The binder covered a mixed surface on a NodB homology domain-containing protein from Myxococcota. A polar recess lined with histidine, tyrosine and acidic side chains lay among hydrophobic helical patches and an arginine-bearing loop.

The target sequence: MRLCAVGIDLDEIVHYEGIHGIPSCEEFNAHAVYEKGLMRWRALAEELDIPCTFFAVGANLTLDKNAMAIRLAHEEGHEIANHTLDHLYCLTRLSREEVLAQIRGGSSAIEQVIGERPVGFRSPGYTITDSVYRVLEDEGLLYDSSVFPCPSYYGVKAAVLGWMKLRGRLSRTILDTPFVLCSPRRPYRVGKPYWKRGDGILELPIQVTPFLRLPYFGTSLVLGGPKIGKNVAGLLTSMCLGEPVINLEFHGIDLLDQSDGLKSLASYQPDLRIDWQLKRQIFKETFHRIQKSGYTFLPLRGVAHRLCEEKQ

The starting design, a helical minibinder of 69 residues: MLFLPLALVAAIVNASSAEEAEERVYRVLYFFGGGPSFAQNPEFRELLRDLREFFRSNDDFFRRRRRRR

This is the structural model for those sequences.
């Protein structure tokens, strides 16, 4: 059985650190993800007739038009899943009570908008620990999708931490145990420790390629830019076709560019300098190729249910 | 796997100026560091300033590579 999930992390512009480097005399659209990005993701999903999973930050839903956009996405058949209440980058450093408040708060904010509690979770910054898994299990969540077993991602985080220490600075960068790289790249039940198989909550790892574990997500699909981006996306797709589950991770900002009131932010984030319609075309061609290869597109909760049924 | 160090070296050796090298190295860190997720790192702007300073301090290296010397 070949399943594909498209998950979109709905981090709003306020969650990108580049905004703190914009001169106060310059304006930017702080609401671009919900105003434009989410609409574009919904339109792409409708065009291809695929369901998505939107990981919503609970605090963003206190704004009525954001709540309305999430309700519309839910009515269109998309899953709304939990991305904490406040998008805390340091979730794994919090006490159990603080972690619980973030998870419950995120779930309650979503439930207030769509009338049902989310069953899935993804941690900001892909950070996870055995302690956070225990909270997720105690709260009865169906699945987690925070594990990204990607050596290059881990390597960049480690390099940032090492550079800060070399400069005599304290780093706020969260670095998981290197054993996260030993985590299965395919769906598994977490054990103790969470990178081993066991009887715990279902983990749906973010996609990496077989063997080399290269990242296969929204960012890597546009890596080559306008001229060779389609070739890079094509190669990565070829490496992942044949996997029983393809779990693609995107951000709401991935279908935005500098013309969306983000010119000042584009100096910090090079993928904003790529035309959003070109990025949309690359994603569309990628999804279409996966469909033509016999994959059924489901929200992550649908993938989780299918995997639970097969194991029984 | 040594793809990250190899990509960083390739970014530097294929650059013809300090400014191009900064951009290429930054693209490697950004795209392999999770893209939008990398831009949420608390040290993000500080790292960018450090990269710029590093490459501008070494501009002489890139001028030699661009020209026969």
């Amino acid at each position: 059985m070949r399943l594909c999930a498209v998950g979109i992390d709905l981090d709003e512009i306020v969650h990108y650190e580049g905004i703190h480097g914009i001169p106060s005399c310059e304006e930017f659209n702080a609401h671009a993800v919900y105003e434009k990005g989410l609409m574009r993701w919904r339109a792409l999903a409708e065009e291809l007739d695929i369901p998505c999973t939107f990981f919503a930050v609970g605090a963003n839903l206190t704004l009525d038009k954001n709540a309305m956009a999430i309700r519309l996405a839910h009515e269109e058949g998309h899953e709304i899943a939990n991305h904490t209440l406040d998008h805390l980058y340091c979730l794994t450093r919090l006490s159990r009570e603080e972690v619980l408040a973030q998870i419950r708060g995120g779930s309650s904010a979503i439930e207030q908008v769509i009338g049902e509690r989310p069953v899935g979770f993804r941690s900001p910054g892909y950070t996870i620990t055995d302690s956070v898994y225990r909270v997720l299990e105690d709260e009865g969540l169906l699945y987690d999708s925070s594990v990204f077993p990607c050596p290059s991602y881990y390597g960049v985080k480690a390099a940032v931490l090492g550079w800060m220490k070399l400069r005599g600075r304290l780093s706020r960068t969260i670095l998981d145990t290197p054993f996260v790289l030993c985590s299965p790249r395919r769906p598994y039940r977490v054990g103790k420790p969470y990178w081993k198989r066991g009887d715990g909550i279902l983990e749906l790892p973010i996609q990496v390629t077989p063997f080399l574990r290269l990242p296969y997500f929204g960012t890597s699909l546009v890596l080559g830019g306008p001229k060779i981006g389609k070739n890079v996306a094509g190669l990565l797709t070829s490496m992942c076709l044949g996997e029983p589950v393809i779990n693609l991770e995107f951000h709401g900002i991935d279908l935005l560019d500098q013309s969306d009131g983000l010119k000042s932010l584009a100096s910090y984030q090079p993928d904003l300098r790529i035309d959003w319609q070109l990025k949309r075309q690359i994603f569309k061609e990628t999804f279409h190729r996966i469909q033509k290869s016999g994959y059924t597109f489901l929200p992550l909760r649908g993938v989780a249910h299918r995997l639970c049924e097969e194991k029984q | 796997m040594l793809f990250l160090p190899l990509a960083l070296v390739a970014a530097i050796v294929n650059a013809s100026s300090a400014e191009e090298a900064e951009e290429r190295v930054y693209r490697v860190l950004y795209f392999f560091g999770g893209g939008p997720s990398f831009a949420q790192n608390p040290e993000f702007r500080e790292l960018l300033r450090d990269l710029r300073e590093f490459f501008r301090s070494n501009d002489d290296f890139f001028r030699r590579r661009r020209r026969r010397r």

All structures and changes in binding described here came from computation, not experiment. A script chose the substitutions, and each trial was compared with the best design so far, called the template. Substituted residues belong to the binder, and their contact partners to the target.

Trial 1 combined Tyr26→Leu, Tyr30→Met and Glu43→Asp. The tyrosines had hydrogen-bonded to the target's Tyr268 backbone and Asp271, respectively, while Glu43 engaged the Ser171–Thr173 loop. Predicted affinity rose, and this variant became the template. Leu26 and Met30 lay against Pro270, with Met30 also reaching Leu223. Asp43 gave up a salt bridge to Arg172 but kept the loop hydrogen bonds and met Val160. Aliphatic groups may have suited the proline patch, or the shorter acid the loop.

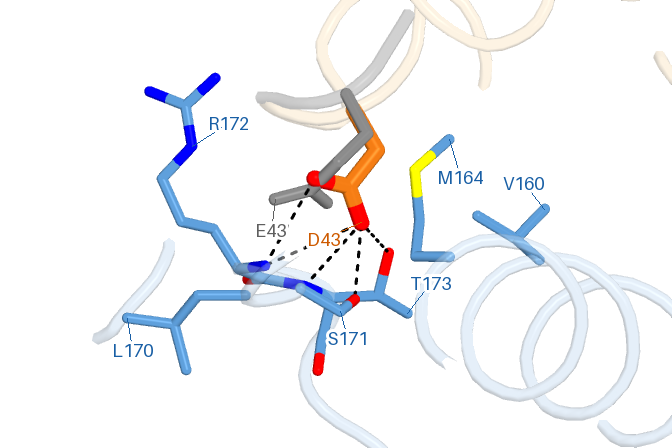
Glu43→Asp beside target Val160, Met164 and Ser171–Thr173, with the old side chain gray, the new one orange and the target's residues blue. Only one of the repeated predictions is pictured each time, with dashes for its possible hydrogen bonds; a bond that most other predictions lack is treated as absent in the text.

Trial 2 introduced Leu4→Thr, Leu26→Trp and Pro36→Leu, at residues that had touched Gly155 and Val156, Pro270, and Tyr16, His251 and Ile253, respectively. The variant came out far behind in the prediction, with no reliable placement on the target. Leucine among the polar groups near position 36 was one possible liability, and the bulk of tryptophan another.

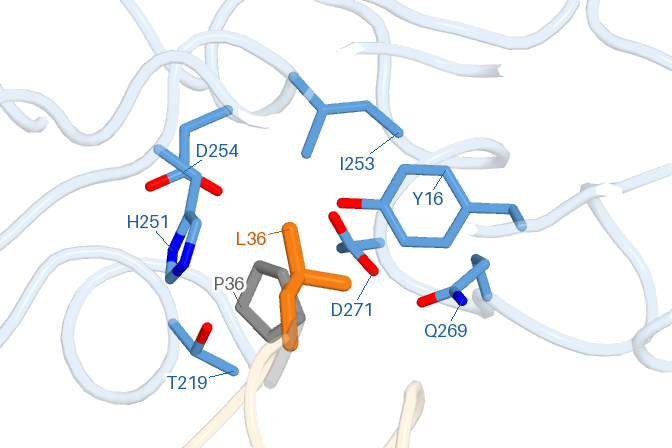
Pro36→Leu amid target Tyr16, His251, Ile253 and Asp254.

In trial 3, Gly34→Lys accompanied Phe38→Leu and Phe44→Leu. Gly34 had grazed an aromatic cluster including Tyr126 and Tyr153; Phe38 had covered Val156 and Val160, and Phe44 had met Glu17 and Tyr268. Predicted affinity fell sharply, and the binding geometry became uncertain. Lysine may have lacked room, while the leucines offered less surface than the rings.

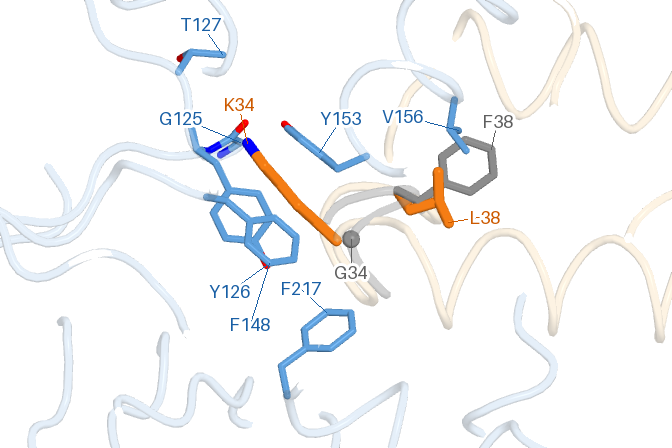
Phe38→Leu and Gly34→Lys, overlaid on the earlier pose, near target Tyr126, Tyr153 and Val156.

Trial 4 made Arg27→Gln, Asp43→Lys and Glu46→Arg. Arg27 had rested on Leu223 and Pro270, Asp43 had held the Ser171–Thr173 loop, and Glu46 had skirted Arg169. The prediction put the variant far behind and yielded no trustworthy complex. Reversing acidic charges beside an arginine-bearing loop was a plausible cause.

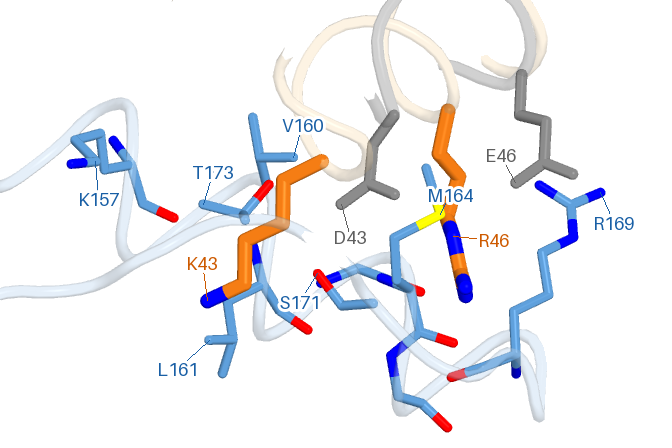
Asp43→Lys and Glu46→Arg, overlaid on the earlier pose, near target Lys157, Arg169 and Thr173.

Trial 5 brought Phe38→Val, Asp43→Leu and Arg45→Gln, altering contacts with the target valines, the Ser171–Thr173 loop, and Glu17, Gly18 and His20, respectively. A large fall in predicted affinity followed. Val38 left the valine patch, Gln45 touched Ile19, and Leu43 lay against Val160 and Leu161 without the loop hydrogen bonds. Nonpolar contact apparently made a poor replacement for that network.

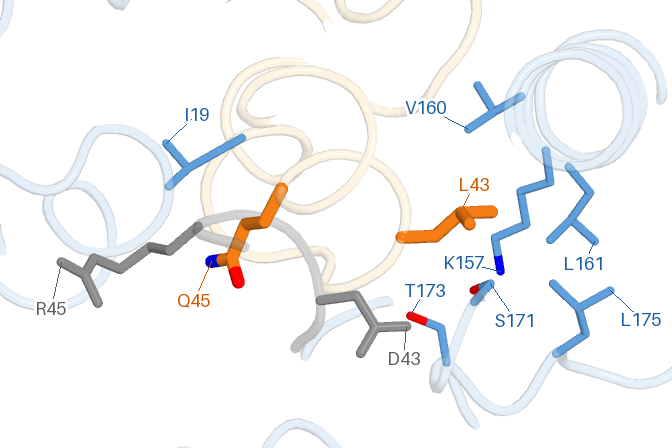
Asp43→Leu and Arg45→Gln near target Ile19, Val160, Leu161 and Thr173, with the old binder overlaid on the new pose.

Trial 6 joined Phe3→Leu, Met30→Gln and Arg45→Phe. Phe3 had touched Leu212 and Leu214, Met30 had touched Leu223 and Pro270, and Arg45 had lain along Glu17 and His20. This design came out behind in the prediction. Gln30 exchanged Pro270 for hydrogen bonds to Asp271, Phe45 reached Tyr268, and Leu3 made no lasting contact. The lost hydrophobic packing may have outweighed the gains.

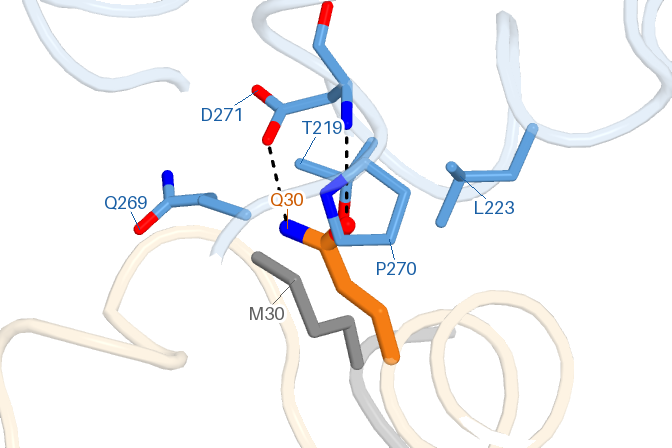
Met30→Gln beside target Leu223, Pro270 and Asp271.

Trial 7 comprised Ser37→Asp, Asn41→Asp and Arg65→Leu. Ser37 had sat against Tyr126, Asn41 had hydrogen-bonded to Tyr89 and Thr173, and Arg65 had no regular partner. Predicted affinity fell steeply. Asp41 traded its hydrogen bonds for a salt bridge to Lys157, and Leu65 remained unengaged. Asp37 bonded to the Gly125 backbone but approached Asp11, suggesting charge repulsion within the recess.

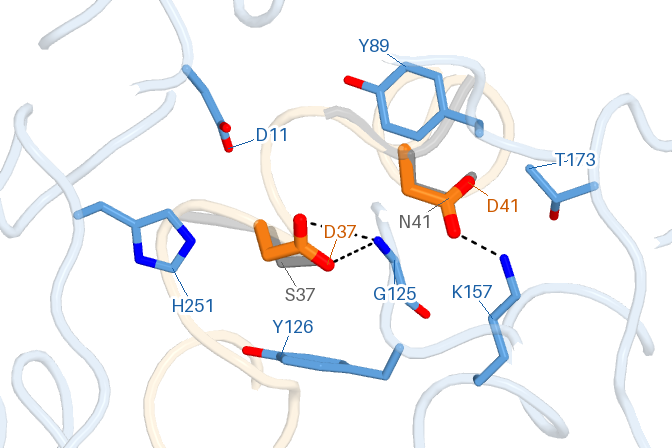
Ser37→Asp and Asn41→Asp among target Asp11, Tyr126, Lys157 and Thr173.

Trial 8 repeated Phe3→Leu, at the contact with Leu212 and Leu214, alongside Phe32→Leu and Arg52→Met. Phe32 had touched Pro215 and made backbone hydrogen bonds with Ser152 and Tyr153; Arg52 had only brushed Ser267. The variant was predicted far behind, without a dependable docking arrangement. Reduced aromatic surface may have contributed, but no contacts were available to show it.

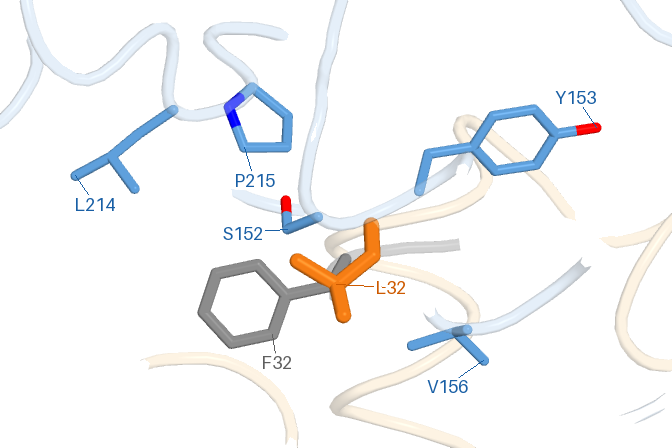
Phe32→Leu near target Ser152, Tyr153 and Pro215.

In trial 9 the substitutions were Gly34→Tyr, Arg45→Thr and Asp50→Ile. Gly34 had bordered the aromatic cluster and Arg45 the Glu17–His20 stretch, while Asp50 had hydrogen-bonded to Trp163 and paired with Arg167 and Arg169. Predicted affinity fell a long way, and the binder shifted. Tyr34 lay against Tyr153 and Val156, Thr45 bonded to the Ile19 backbone, and Ile50 retained only nonpolar contact with Trp163. Added bulk at 34 and the lost salt bridges could both have displaced the binder.

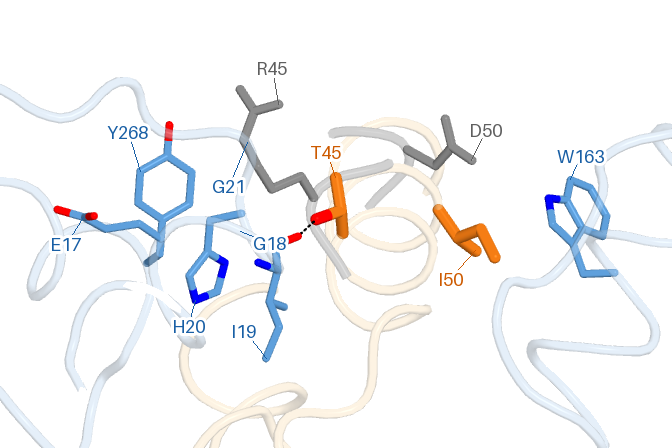
Arg45→Thr and Asp50→Ile with target Glu17, Ile19, His20 and Trp163.

Trial 10 applied Gly34→Ala, Phe38→Trp and Arg52→Leu, changing the residues beside the aromatic cluster, on the valine patch and near Ser267. The design came out far behind in the prediction, and its position was unresolved. Every replacement of Gly34 had now accompanied a large loss, as had every replacement of Phe38. Tight steric limits were a reasonable inference, though neither was changed alone.

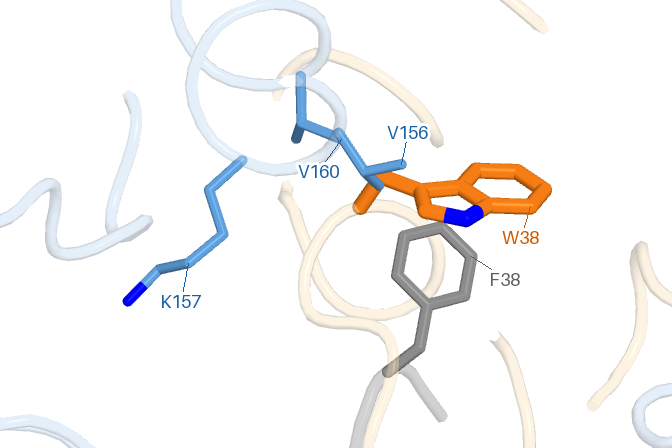
Phe38→Trp, overlaid on the earlier pose, beside target Val156, Lys157 and Val160.

Trial 11 combined Glu23→Met, Phe31→Ser and Gln40→Trp. Glu23 had paired with Arg273, Phe31 had contacted Pro215, Ser220 and Val232, and Gln40 had hydrogen-bonded to Asp11, Tyr16 and His87. Predicted affinity fell heavily. Met23 touched Arg273 without a salt bridge, Ser31 met only Leu223, and Trp40 lay against Ile13 and Tyr16 without the glutamine's hydrogen bonds. Polar and hydrophobic anchors seemed to have weakened together.

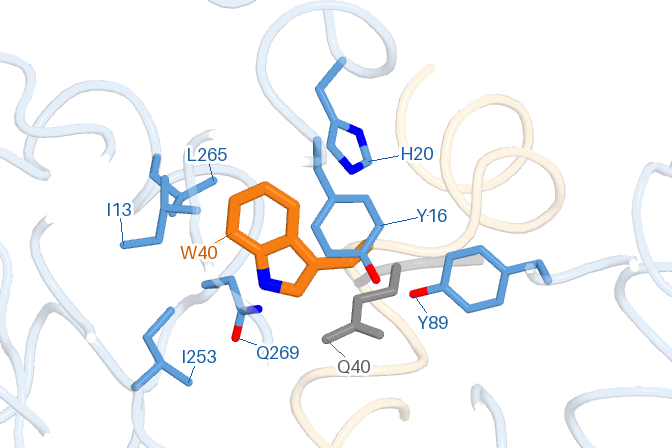
Gln40→Trp near target Ile13, Tyr16 and Tyr89.

Trial 12 introduced Pro36→Gln, Phe44→Tyr and Arg45→Tyr. Pro36 had adjoined Tyr16, His251 and Ile253, Phe44 had met Glu17 and Tyr268, and Arg45 had followed Glu17, Gly18 and His20. The variant came out ahead in the prediction and became the template. Gln36 kept the proline's neighbors and added hydrogen bonds to Asp254, Gln269 and Asp271. Tyr44 bonded to the Tyr268 backbone, and Tyr45 lay against His20, Gly21 and Tyr268. Satisfying these polar groups while preserving packing probably helped, although the credit could not be divided.

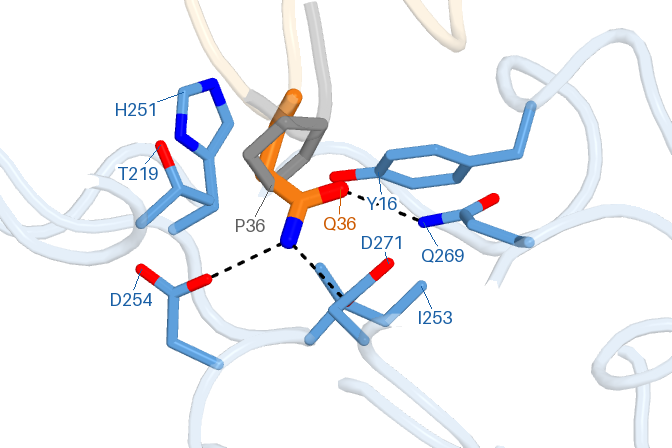
Pro36→Gln among target His251, Asp254, Gln269 and Asp271.

Trial 13 made Leu4→Trp, Glu22→Met and Phe32→Leu. The first two residues had been in slight contact with Val156 and Ser267, respectively, while Phe32 had engaged Ser152 and Tyr153. Predicted affinity fell. Trp4 reached Gly155, Met22 found no consistent partner, and Leu32 preserved the backbone hydrogen bonds. These modest changes did not explain the loss.

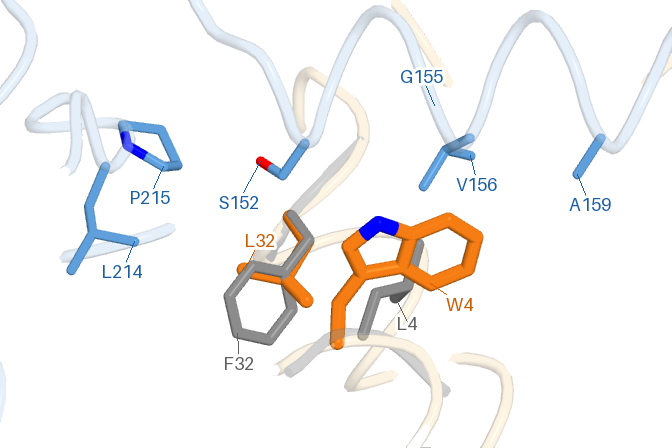
Phe32→Leu and Leu4→Trp near target Ser152, Gly155 and Val156.

Trial 14 brought Glu22→Tyr, Gln40→Tyr and Arg52→Thr. Glu22 had grazed Ser267, Gln40 had bonded to Asp11, Tyr16 and His87, and Arg52 now engaged the Ser267 backbone and Tyr268. The prediction placed this variant far behind. Tyr22 stayed marginal and Thr52 disengaged. Tyr40 bonded to His87 but no longer to Asp11 or Tyr16, and the backbone bond between binder Ala39 and target Glu17 disappeared. That bond had also vanished with Trp40, suggesting that a ring here disturbed the neighboring backbone.

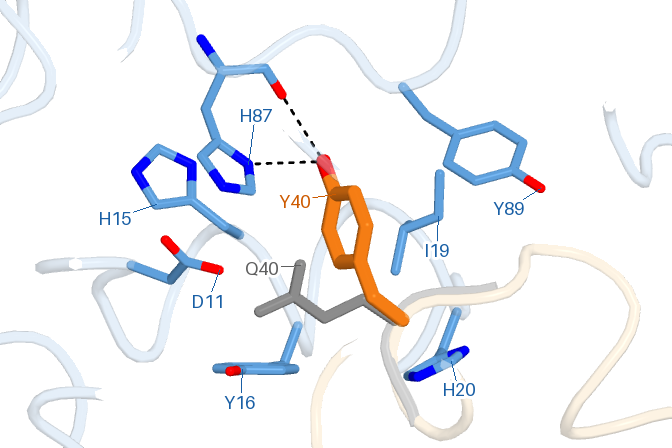
Gln40→Tyr among target Asp11, Tyr16, His87 and Tyr89.

In trial 15, Glu23→Tyr, Met30→Ser and Asp43→Glu altered the Arg273 salt bridge, the contact with Leu223 and Pro270, and the hold on the Ser171–Thr173 loop. The design came out behind in the prediction. Tyr23 bonded to the Pro270 backbone and touched Arg273, Ser30 scarcely reached its patch, and Glu43 lost the hydrogen bond to Ser171. Forfeited charge pairing and thinner packing may have contributed.

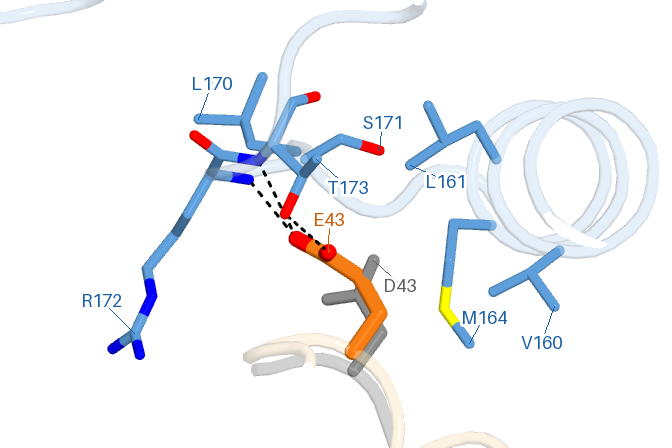
Asp43→Glu beside target Leu161, Met164 and Ser171–Thr173.

Trial 16 comprised Arg27→Leu, Phe31→Tyr and Asp50→Leu, at residues that had contacted Pro270, Ser220 and Val232, and Trp163, Arg167 and Arg169, respectively. Predicted affinity fell. Leu27 and Tyr31 kept their predecessors' partners, with Tyr31 adding Leu223. Leu50 lay among Trp163, Met164 and the arginines but could form neither salt bridges nor a side-chain hydrogen bond, perhaps the main cost.

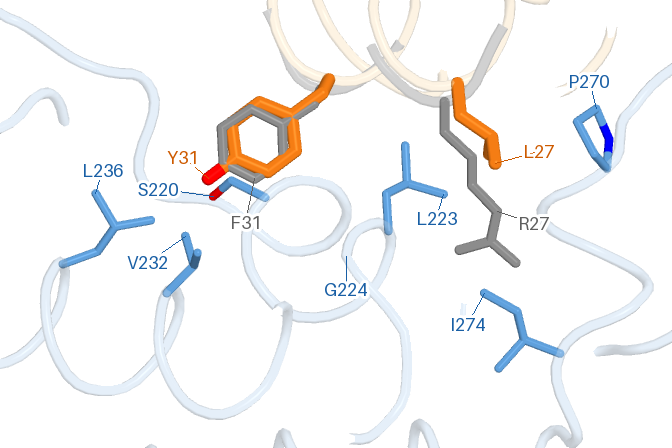
Phe31→Tyr and Arg27→Leu near target Ser220, Leu223, Val232 and Pro270.

Trial 17 joined Phe31→Asn, Ala39→Pro and Tyr44→Glu. Phe31 had covered Ser220 and Val232, Ala39 had bonded backbone to backbone with Glu17, and Tyr44 had touched Glu17 and bonded to Tyr268. Predicted affinity fell sharply, leaving no credible binding mode. Each change carried a plausible penalty: asparagine was polar, proline had no amide hydrogen, and glutamate could repel Glu17.

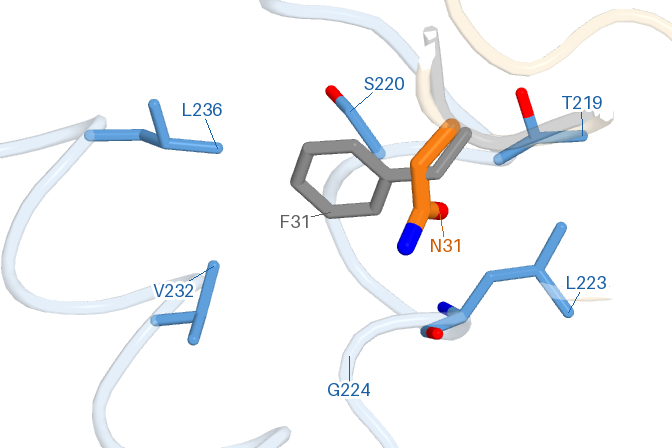
Phe31→Asn, overlaid on the earlier pose, near target Ser220, Leu223 and Val232.

The best design was that of trial 12, carrying Tyr26→Leu, Tyr30→Met, Pro36→Gln, Glu43→Asp, Phe44→Tyr and Arg45→Tyr. It came out far ahead of the start in the prediction, with a confidently modelled interface.

Its sequence: MLFLPLALVAAIVNASSAEEAEERVLRVLMFFGGGQSFAQNPDYYELLRDLREFFRSNDDFFRRRRRRR

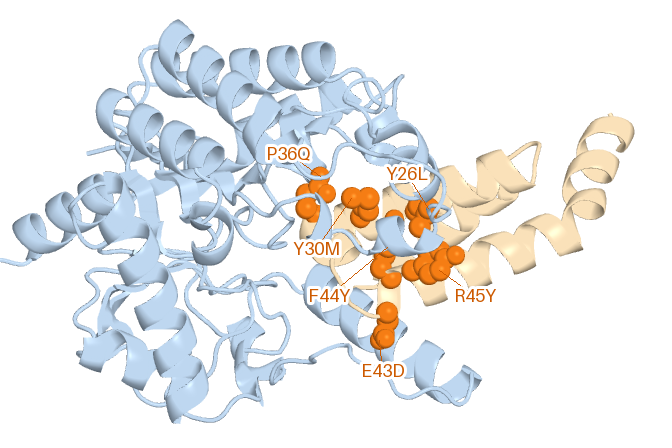
The final complex, with the target pale blue, the binder pale orange and side chains differing from the start as orange spheres.

Because substitutions always came in groups, preferences at single positions remained inferences. In the target's polar recess, the predictions favored neutral hydrogen-bonding side chains: binder Gln36 toward Asp254, Gln269 and Asp271, and Gln40 toward Asp11, Tyr16 and His87. Around it they favored aliphatic residues at binder positions 26 and 30 against Pro270, phenylalanines at 31 and 38 against Val232 and Val156, and tyrosines at 44 and 45 between the Glu17–Gly21 stretch and Tyr268. Acids suited the edges, with binder Asp43 holding the Ser171–Thr173 loop, Asp50 pairing with Arg167 and Arg169, and Glu23 with Arg273.

The predictions argued against removing those acids, adding a side chain at binder Gly34, putting a ring at 40 or a proline at 39, and placing negative charge near target Asp11 or Glu17. Extra nonpolar contact generally did not make up for lost hydrogen bonds and salt bridges at these sites.